The starting design is a 64-residue minibinder with two helices joined by a loop. Its target is a bacterial ectoine hydroxylase-related dioxygenase of the phytanoyl-CoA dioxygenase (PhyH) family.

Target sequence: MTALAPPPDTHARPDAHAQVRAAYERDGFAVLRGVVDPDTIAEASAHLEWLTARYPELSPEHLHHPLMRDDAFWTSLVTDPRLVDIAEGFLGPDIACFTAHYICKPARTGMAVLWHQDGAYWQLDPMEALTVWLAIDETTAENGCLRMLPGSHRTPLQPIELRSDVPNMLCSSLDARGIDPARAVDITLRPGDVSIHHPQLIHGSEPNRSPTRRCGLDIGYIRTSTRVSNRELYLNPVLVRGRPVPGVNRYRSWPEYVEGSTIPFRAREAWNARARSMNESQQFSGETAEDVLVQTRRMIERLREGTVRT

Starting binder sequence: MTRKELFEEYEEADGQLQALYIQKDKLENFGLADTDIGKELQRVIENMEKILEELEEEIEEAKN

Backbone model:
């Protein structure tokens, strides 16, 4: 009789959590198996199909978090306790999501992501984040799984170089001349598995040459004490857990489910109750009445100075 | 103005109006809508709505 394997459980015992943390500190990444259940993954796959049908002008590689503004299902994924519990282990109790992105490589034509460090593209202060990558589809070497260089998170952020010489999703990379691809580790995942990685980790992925889609949900978590300095509104963070730090970030509310705004997912009633509770608590979200008055005055002044028809 | 130039003006004004709606919601959440600045914001919103209506009419009449 073989010994029973312990169940996969990301609410797990301190020793399992310690092993994941040790791997992350050593390598700059780690893998957690069986984090999200098959039924939720099937809904995520249906959500992708719904998004593709809704936005036929967008490539599957470009389903970005601005599209989730009114999308209760997408928001329910990035706030899922199973994922947020992982982030809490690294970031502490006060957590925001500043980006989320379905990274989908279409069958046969899905583009490479060249060698890069995520943090080189971000305006965070401090540069402290955790990427949680949730497999929606199985990932393999053939279909363009993540490839990660162990220990490369100790490399300071490198300059971005524009790349038009080969098809690639980011249109850019770091200078890869010193990278030995043989040292990379393939991150093969089953649906519902998760990988995590550091903002400085050097990683990439090959094209999808397989006959099937390869998709994951790429989520960026930060402490609420980390400032997001991007001037464009599409990077407004969502408070995920705990408390904001006054004056650091502005947070979007959690959208309630409205028919037609997303797929009619199983948990939408429970989600609406969670969203209402969170949104009520956000009335103390770090902006003061004085902050809002100052912001309002500045907006009105700018419109008087530069609006098309004022 | 060309139809292209009118669309560019419309997109800018619409983006500004969306930012104004967000700010109005913040004021309401703090109970600040009836302040002098809150009433001024509402007048600015109403003016921007009118501008968008005028731009829509001009776009509909314009020829490339």
């Amino acid at each position: 009789m073989t010994a029973l394997a312990p169940p996969p459980d990301t609410h797990a015992r301190p020793d399992a959590h310690a092993q994941v943390r040790a791997a992350y500190e050593r390598d700059g990444f780690a893998v957690l198996r069986g984090v999200v259940d098959p039924d939720t993954i099937a809904e995520a796959s249906a959500h992708l199909e719904w998004l593709t049908a809704r936005y036929p002008e967008l490539s599957p590689e470009h389903l970005h978090h601005p599209l989730m503004r009114d999308d209760a299902f997408w928001t329910s994924l990035v706030t899922d306790p199973r994922l947020v519990d992982i982030a809490e282990g690294f970031l502490g109790p006060d957590i925001a999501c500043f980006t989320a992105h379905y990274i989908c490589k279409p069958a046969r034509t899905g583009m490479a992501v060249l060698w890069h460090q995520d943090g080189a593209y971000w305006q965070l202060d401090p540069m402290e984040a955790l990427t949680v990558w949730l497999a929606i589809d199985e990932t393999t070497a053939e279909n363009g799984c993540l490839r990660m260089l162990p220990g490369s998170h100790r490399t300071p952020l490198q300059p971005i170089e524009l790349r038009s010489d080969v098809p690639n999703m980011l249109c850019s990379s770091l200078d890869a001349r010193g990278i030995d691809p043989a040292r990379a580790v393939d991150i093969t995942l089953r649906p519902g598995d998760v990988s995590i990685h550091h903002p400085q980790l050097i990683h990439g992925s090959e094209p999808n040459r397989s006959p099937t889609r390869r998709c994951g949900l790429d989520i960026g978590y930060i402490r609420t004490s980390t400032r997001v300095s991007n001037r464009e509104l599409y990077l407004n963070p969502v408070l995920v857990r705990g408390r904001p730090v006054p004056g650091v970030n502005r947070y979007r509310s959690w959208p309630e489910y409205v028919e037609g705004s997303t797929i009619p997912f199983r948990a939408r009633e429970a989600w609406n109750a969670r969203a209402r509770s969170m949104n009520e608590s956000q009335q103390f979200s770090g902006e003061t009445a004085e902050d809002v008055l100052v912001q309002t005055r500045r907006m009105i002044e700018r419109l008087r100075e530069g609006t098309v028809r004022t | 103005m060309t139809r292209k130039e009118l669309f560019e003006e419309y997109e800018e004004a619409d983006g500004q109006l969306q930012a104004l709606y967000i700010q109005k919601d913040k004021l309401e959440n703090f109970g600040l809508a009836d302040t002098d600045i809150g009433k001024e914001l509402q007048r600015v919103i109403e003016n921007m709505e009118k501008i968008l209506e005028e731009l829509e009419e001009e776009i509909e009449e314009a020829k490339n």

All structures and binding outcomes here are computed predictions, not measurements.

The binder lies along the target helix spanning A289 to R304, covering it with L20, L27, F30, L32, I37, L41 and V44. Binder Q23 hydrogen-bonds to that helix, and salt bridges reach target E287, R304 and R309. Replacements are always in the binder, and the parent is the best design so far.

## Variant 1

Problem: Binder F30 rests on target T288, A289 and V292, I51 meets R309, and R43 has no steady partner. Is F30R+R43E+I51V going to bind the target worse?

Solution: No, about equally in the prediction, so the parent stays. The pose shifts, R30 keeps only V292, and V51 loses R309. New contacts, including binder I22 on target P66, may offset the losses.

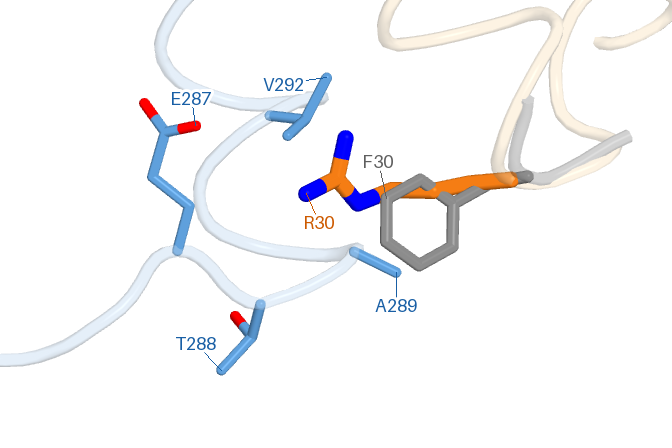
F30R near target E287, T288, A289 and V292, with the old binder overlaid on the new pose (old side chain gray, new orange, target residues blue). These views use one predicted model apiece and draw its polar contacts as dashes; the text follows the consensus of the predictions, so the two can differ.

## Variant 2

Problem: Binder K26 and E40 pair with target E287 and R304, L27 touches V292, and M48 grazes L303. Does K26D+L27Q+E40F+M48I weaken the interaction?

Solution: Yes, the predicted interaction weakens greatly, and no reliable pose emerges. Removing two salt-bridging side chains and a nonpolar one together may be responsible.

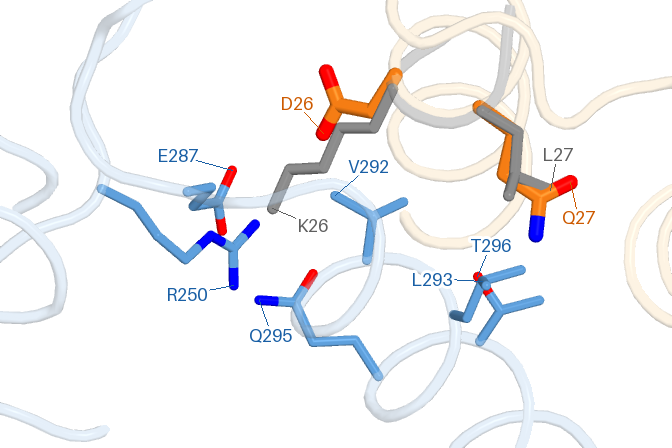
K26D+L27Q overlaid on the parent's pose, near target R250, E287, V292 and Q295.

## Variant 3

Problem: Binder F30 and L32 share target A289, E40 pairs with R304, and I51 meets R309. Does F30K+L32E+E40P+I51V strengthen the binder's hold?

Solution: No, predicted binding gets far weaker, with no dependable placement. Proline may disrupt the second helix, and glutamate probably suits the nonpolar A289 and L293 poorly.

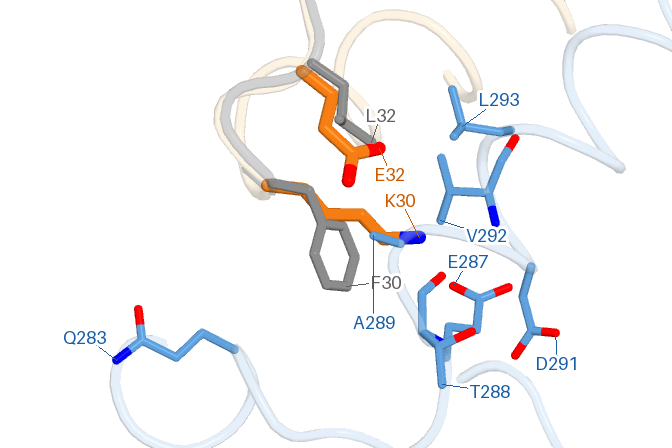
F30K+L32E overlaid on the parent's pose, near target T288, A289, V292 and L293.

## Variant 4

Problem: Binder I37 lies against target T296, R297 and I300, while F7, E12 and D25 lack steady contacts. Could F7I+E12V+D25G+I37T cost the binder some grip?

Solution: No, the modelled grip tightens, and this becomes the parent. In a shifted pose, T37 hydrogen-bonds to target R297, the G25 backbone bonds to R54, and I7 meets S164. Binder Q18 and Y21 also reach the target loop spanning E57 to H62. The broader footprint may explain the gain.

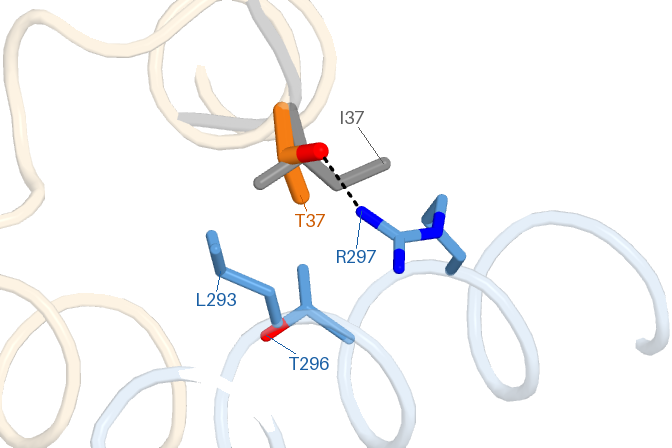
I37T beside target L293, T296 and R297, with the old binder overlaid on the new pose.

## Variant 5

Problem: Binder K26 contacts target E287, V292 and Q295, while K24 and R43 have no steady partners. Is K24R+K26L+R43E going to bind worse?

Solution: No, it is predicted to bind better and becomes the parent. R24 forms a salt bridge with target E57. L26 gives up the E287 bridge but nestles among P66, R69, L235 and V292. Either the new charge pair or the added packing could drive the improvement.

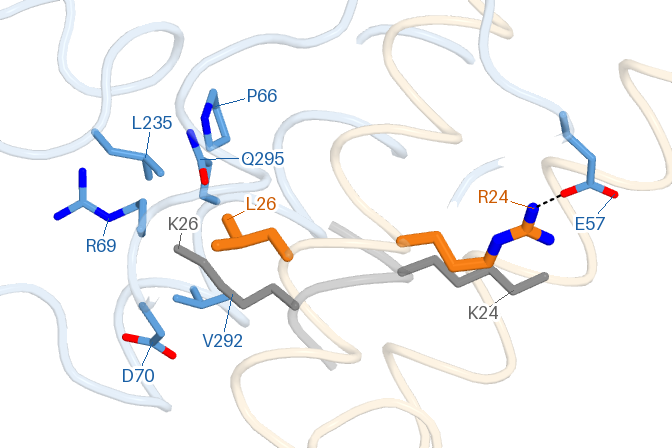
K26L+K24R with target E57, P66, R69, L235 and V292.

## Variant 6

Problem: Binder I22 sits on target L58, P66 and L67, Q23 hydrogen-bonds to Q295 and T296, and T37 to R297. Does I22Y+Q23L+T37D weaken the interaction?

Solution: Yes, the computed interaction is much weaker. D37 pairs with R297, but the pose shifts, Y22 moves to target P244, P246 and F284, and binder Q18 and Y21 lose loop contacts. Tyrosine may be too large for the original site.

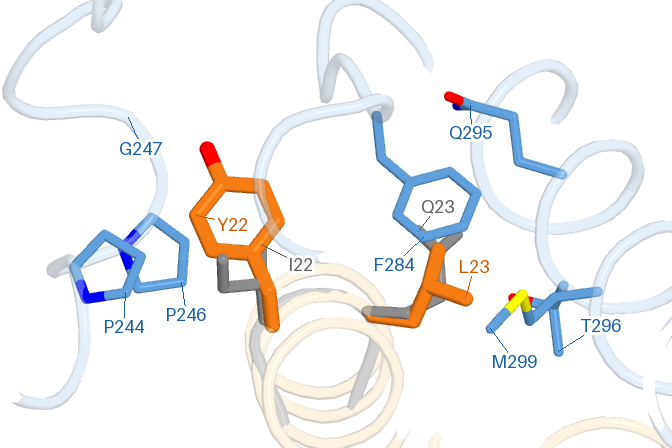
I22Y+Q23L near target P244, P246, F284 and M299, with the old binder overlaid on the new pose.

## Variant 7

Problem: Binder I7 grazes target S164, F30 touches V292, and T35 meets L293. Does I7N+F30I+T35M strengthen the binder's hold?

Solution: No, predicted binding stays roughly where it was, and the parent is kept. M35 loses L293, while I30 covers A289 and V292, suggesting that position 30 needs no aromatic ring.

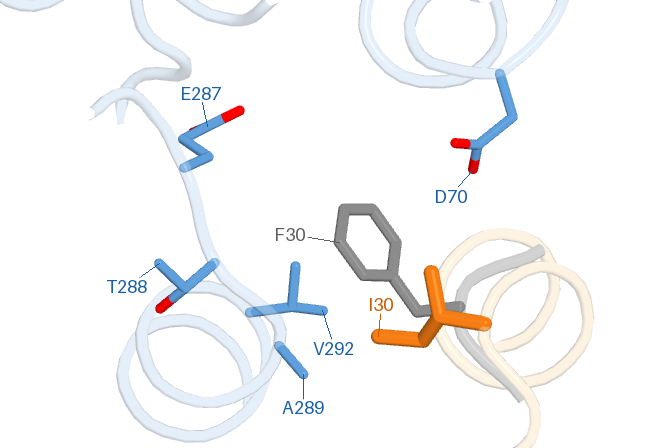
F30I beside target E287, T288, A289 and V292.

## Variant 8

Problem: Binder I22 and L26 share target P66, A19 brushes M299, and L32 covers A289, V292 and L293. Could A19E+I22E+L26F+L32Y cost some grip?

Solution: Yes, the predicted grip loosens severely, leaving no trustworthy pose. A charge against target L58, P66 and L67 is a plausible cause, as is crowding by the two new rings.

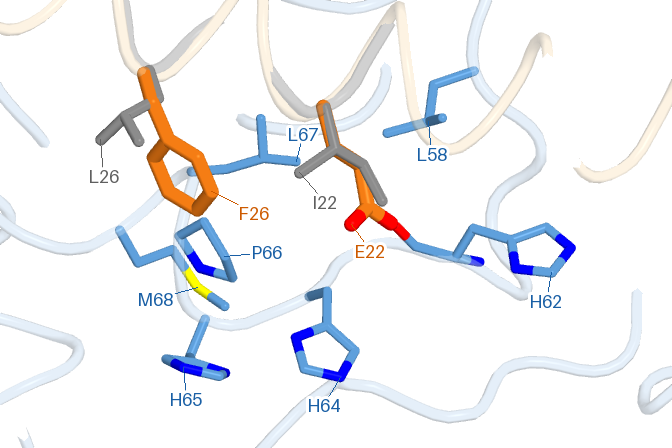
L26F+I22E overlaid on the parent's pose, near target L58, H62, P66 and L67.

## Variant 9

Problem: Binder L20 covers target M299 and L303, L41 and V44 meet I300, and E49 lies near the like-charged E57. Is L20F+L41A+V44D+E49D going to bind worse?

Solution: Yes, far worse in the prediction. F20 reaches I300 and L303, but A41 only skims I300, and D44 leaves it to pair with R304. The salt bridge apparently cannot make up for the nonpolar packing lost from the second helix.

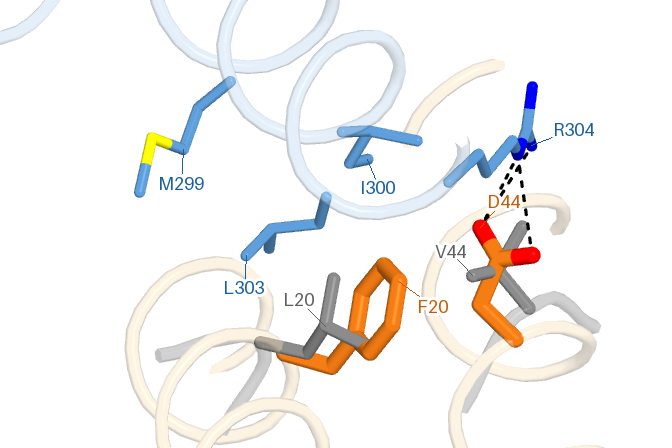
L20F+V44D with target M299, I300, L303 and R304.

## Variant 10

Problem: Binder E11 grazes target C171, L27 touches V292, and N29 hydrogen-bonds to R54, Y55 and the L67 backbone. Does E11W+L27H+N29R weaken the interaction?

Solution: Yes, it weakens the modelled interaction. W11 gains packing and R29 pairs with target D70, but the bonds to R54 and L67 disappear, and H27 trades V292 for T296. These losses may outweigh the additions.

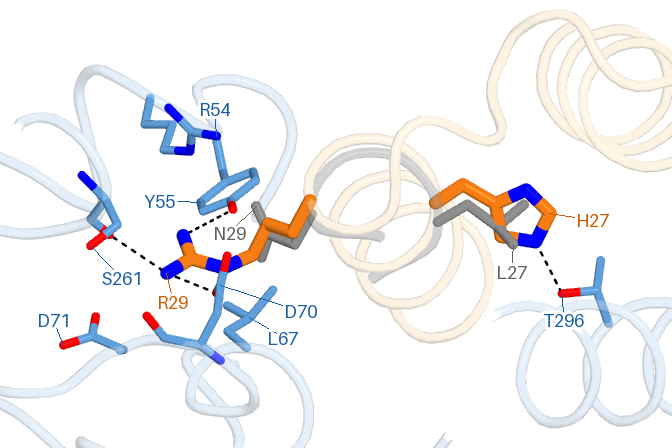
N29R+L27H with target R54, Y55, L67, D70 and T296.

## Variant 11

Problem: Binder E8 hydrogen-bonds to target S164, and N29 to R54, Y55 and L67. Does E8N+N29W strengthen the binder's hold?

Solution: No, binding is expected to get weaker. N8 still touches S164 and W29 leans on target R69 and D70, but both positions lose their hydrogen bonds. Together with variant 10, this suggests that position 29 prefers a small polar side chain.

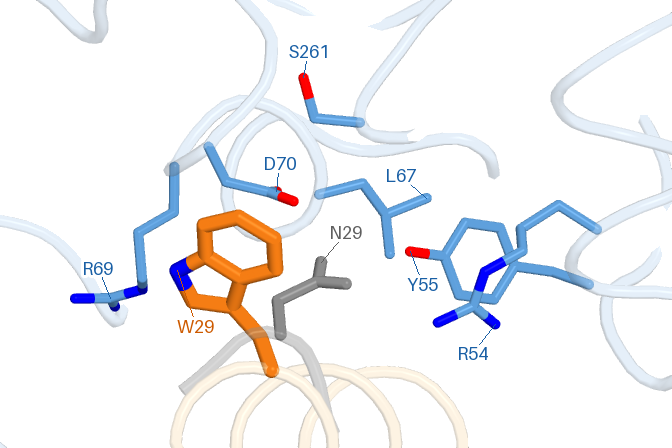
N29W among target R54, Y55, L67, R69 and D70.

## Variant 12

Problem: Binder I22 covers target L58, P66 and L67, and T37 hydrogen-bonds to R297. Could I22T+T37I cost some grip?

Solution: Yes, the computed grip loosens. The more polar T22 loses L58, while I37 keeps the same neighbours but has no hydroxyl to bond with R297. Either loss could account for the decline.

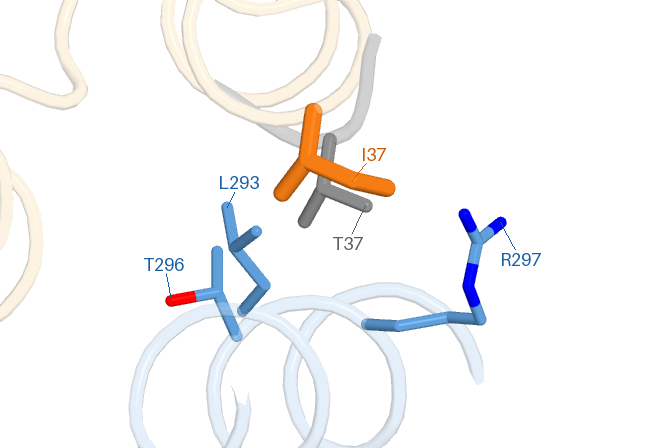
T37I beside target L293, T296 and R297.

## Variant 13

Problem: Binder E8 bonds to target S164, R24 pairs with E57, and T37 fits against L293, T296 and R297. Is E8N+R24F+T37M going to bind worse?

Solution: Yes, it is predicted to bind far worse, and its placement is uncertain. Phenylalanine and methionine cannot reproduce the polar links to E57 and R297, which probably contributes.

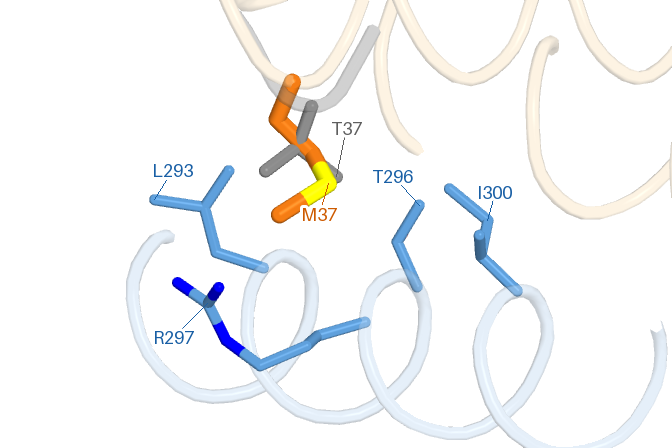
T37M overlaid on the parent's pose, near target L293, T296, R297 and I300.

## Variant 14

Problem: Binder Q23 hydrogen-bonds to target Q295 and T296, F30 touches V292, and E40 pairs with R304. Does Q23V+F30L+E40D weaken the interaction?

Solution: No, the predicted interaction is essentially unaffected, and the parent stays. V23 lies against target L233, T296 and M299, L30 meets R69 and V292, and the shorter D40 scarcely reaches R304. Added packing may balance the lost polar bonds.

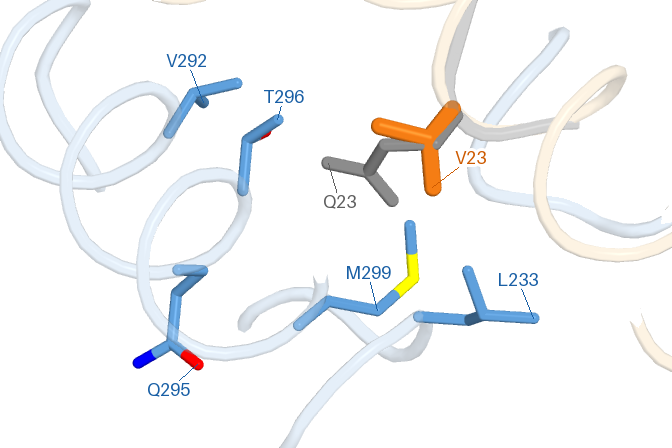
Q23V with target L233, Q295, T296 and M299.

## Variant 15

Problem: Binder I22 rests on target L58, P66 and L67, while E28 has no steady partner. Does I22V+E28M strengthen the binder's hold?

Solution: Yes, it strengthens predicted binding and becomes the parent. V22 touches the same residues, and M28 makes no lasting target contact, so the contacts do not explain the gain.

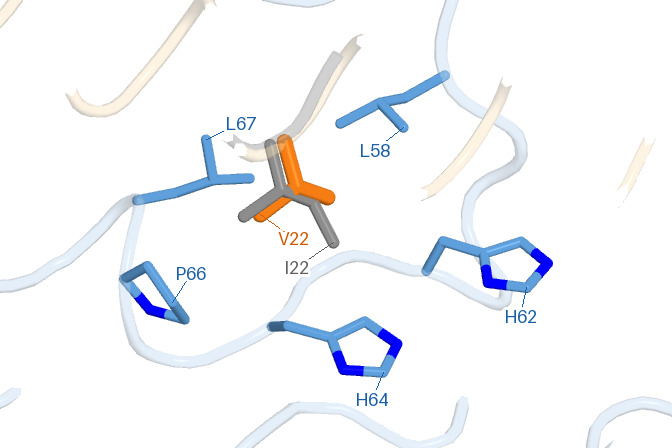
I22V beside target L58, H62, P66 and L67.

## Variant 16

Problem: Binder E11 brushes target S164 and P167, L26 sits among P66, R69, L235 and V292, and N47 lacks a steady contact. Could E11Q+L26R+N47Q cost some grip?

Solution: No, the modelled grip tightens, and these replacements are kept. R26 retains P66 and V292, forms salt bridges with target D70 and E287, and hydrogen-bonds to Q295 and the P66 backbone. That may outweigh its closeness to the positive R69. Q11 could also help, bonding to the target's R163 backbone and touching S164 and C171.

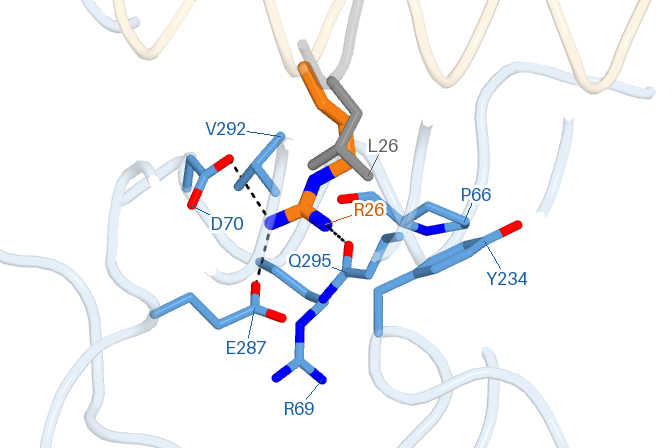
L26R among target P66, R69, D70, E287, V292 and Q295.

## What the target wants

The best design is variant 16, predicted to bind far better than the start, with a confidently modelled interface. It carries F7I+E11Q+E12V+I22V+K24R+D25G+K26R+E28M+I37T+R43E+N47Q.

Final binder sequence: MTRKELIEEYQVADGQLQALYVQRGRLMNFGLADTDTGKELQEVIEQMEKILEELEEEIEEAKN

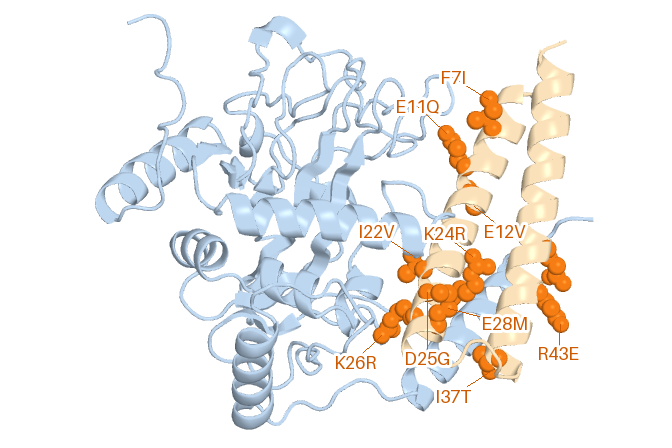
The final complex, with the target pale blue, the binder pale orange and side chains that differ from the start as orange spheres.

The predictions favor a binder that covers the target helix from A289 to R304 while its first helix also engages the target from R54 to D70 and around S164. Every variant combines replacements, so preferences at single positions remain inferences.

Nonpolar side chains are favored at binder positions 20, 27, 32, 41 and 44, against target V292, L293, I300 and L303. Position 22 suits a compact nonpolar residue, valine or isoleucine, on target L58, P66 and L67.

Around this packing, the predictions favor well-placed polar groups: arginine at 24 for target E57, arginine at 26 for D70 and E287, asparagine at 29 for R54 and Y55, threonine at 37 for R297, and glutamine at 11 for the R163 backbone. Leucine also serves at 26, valine is tolerated at 23, and position 30 accepts several side chains.

The predictions argue against bulky or polar residues at 22, large ones at 29, proline within the second helix, and shrinking or charging the nonpolar face over target I300, even when a new salt bridge comes in exchange.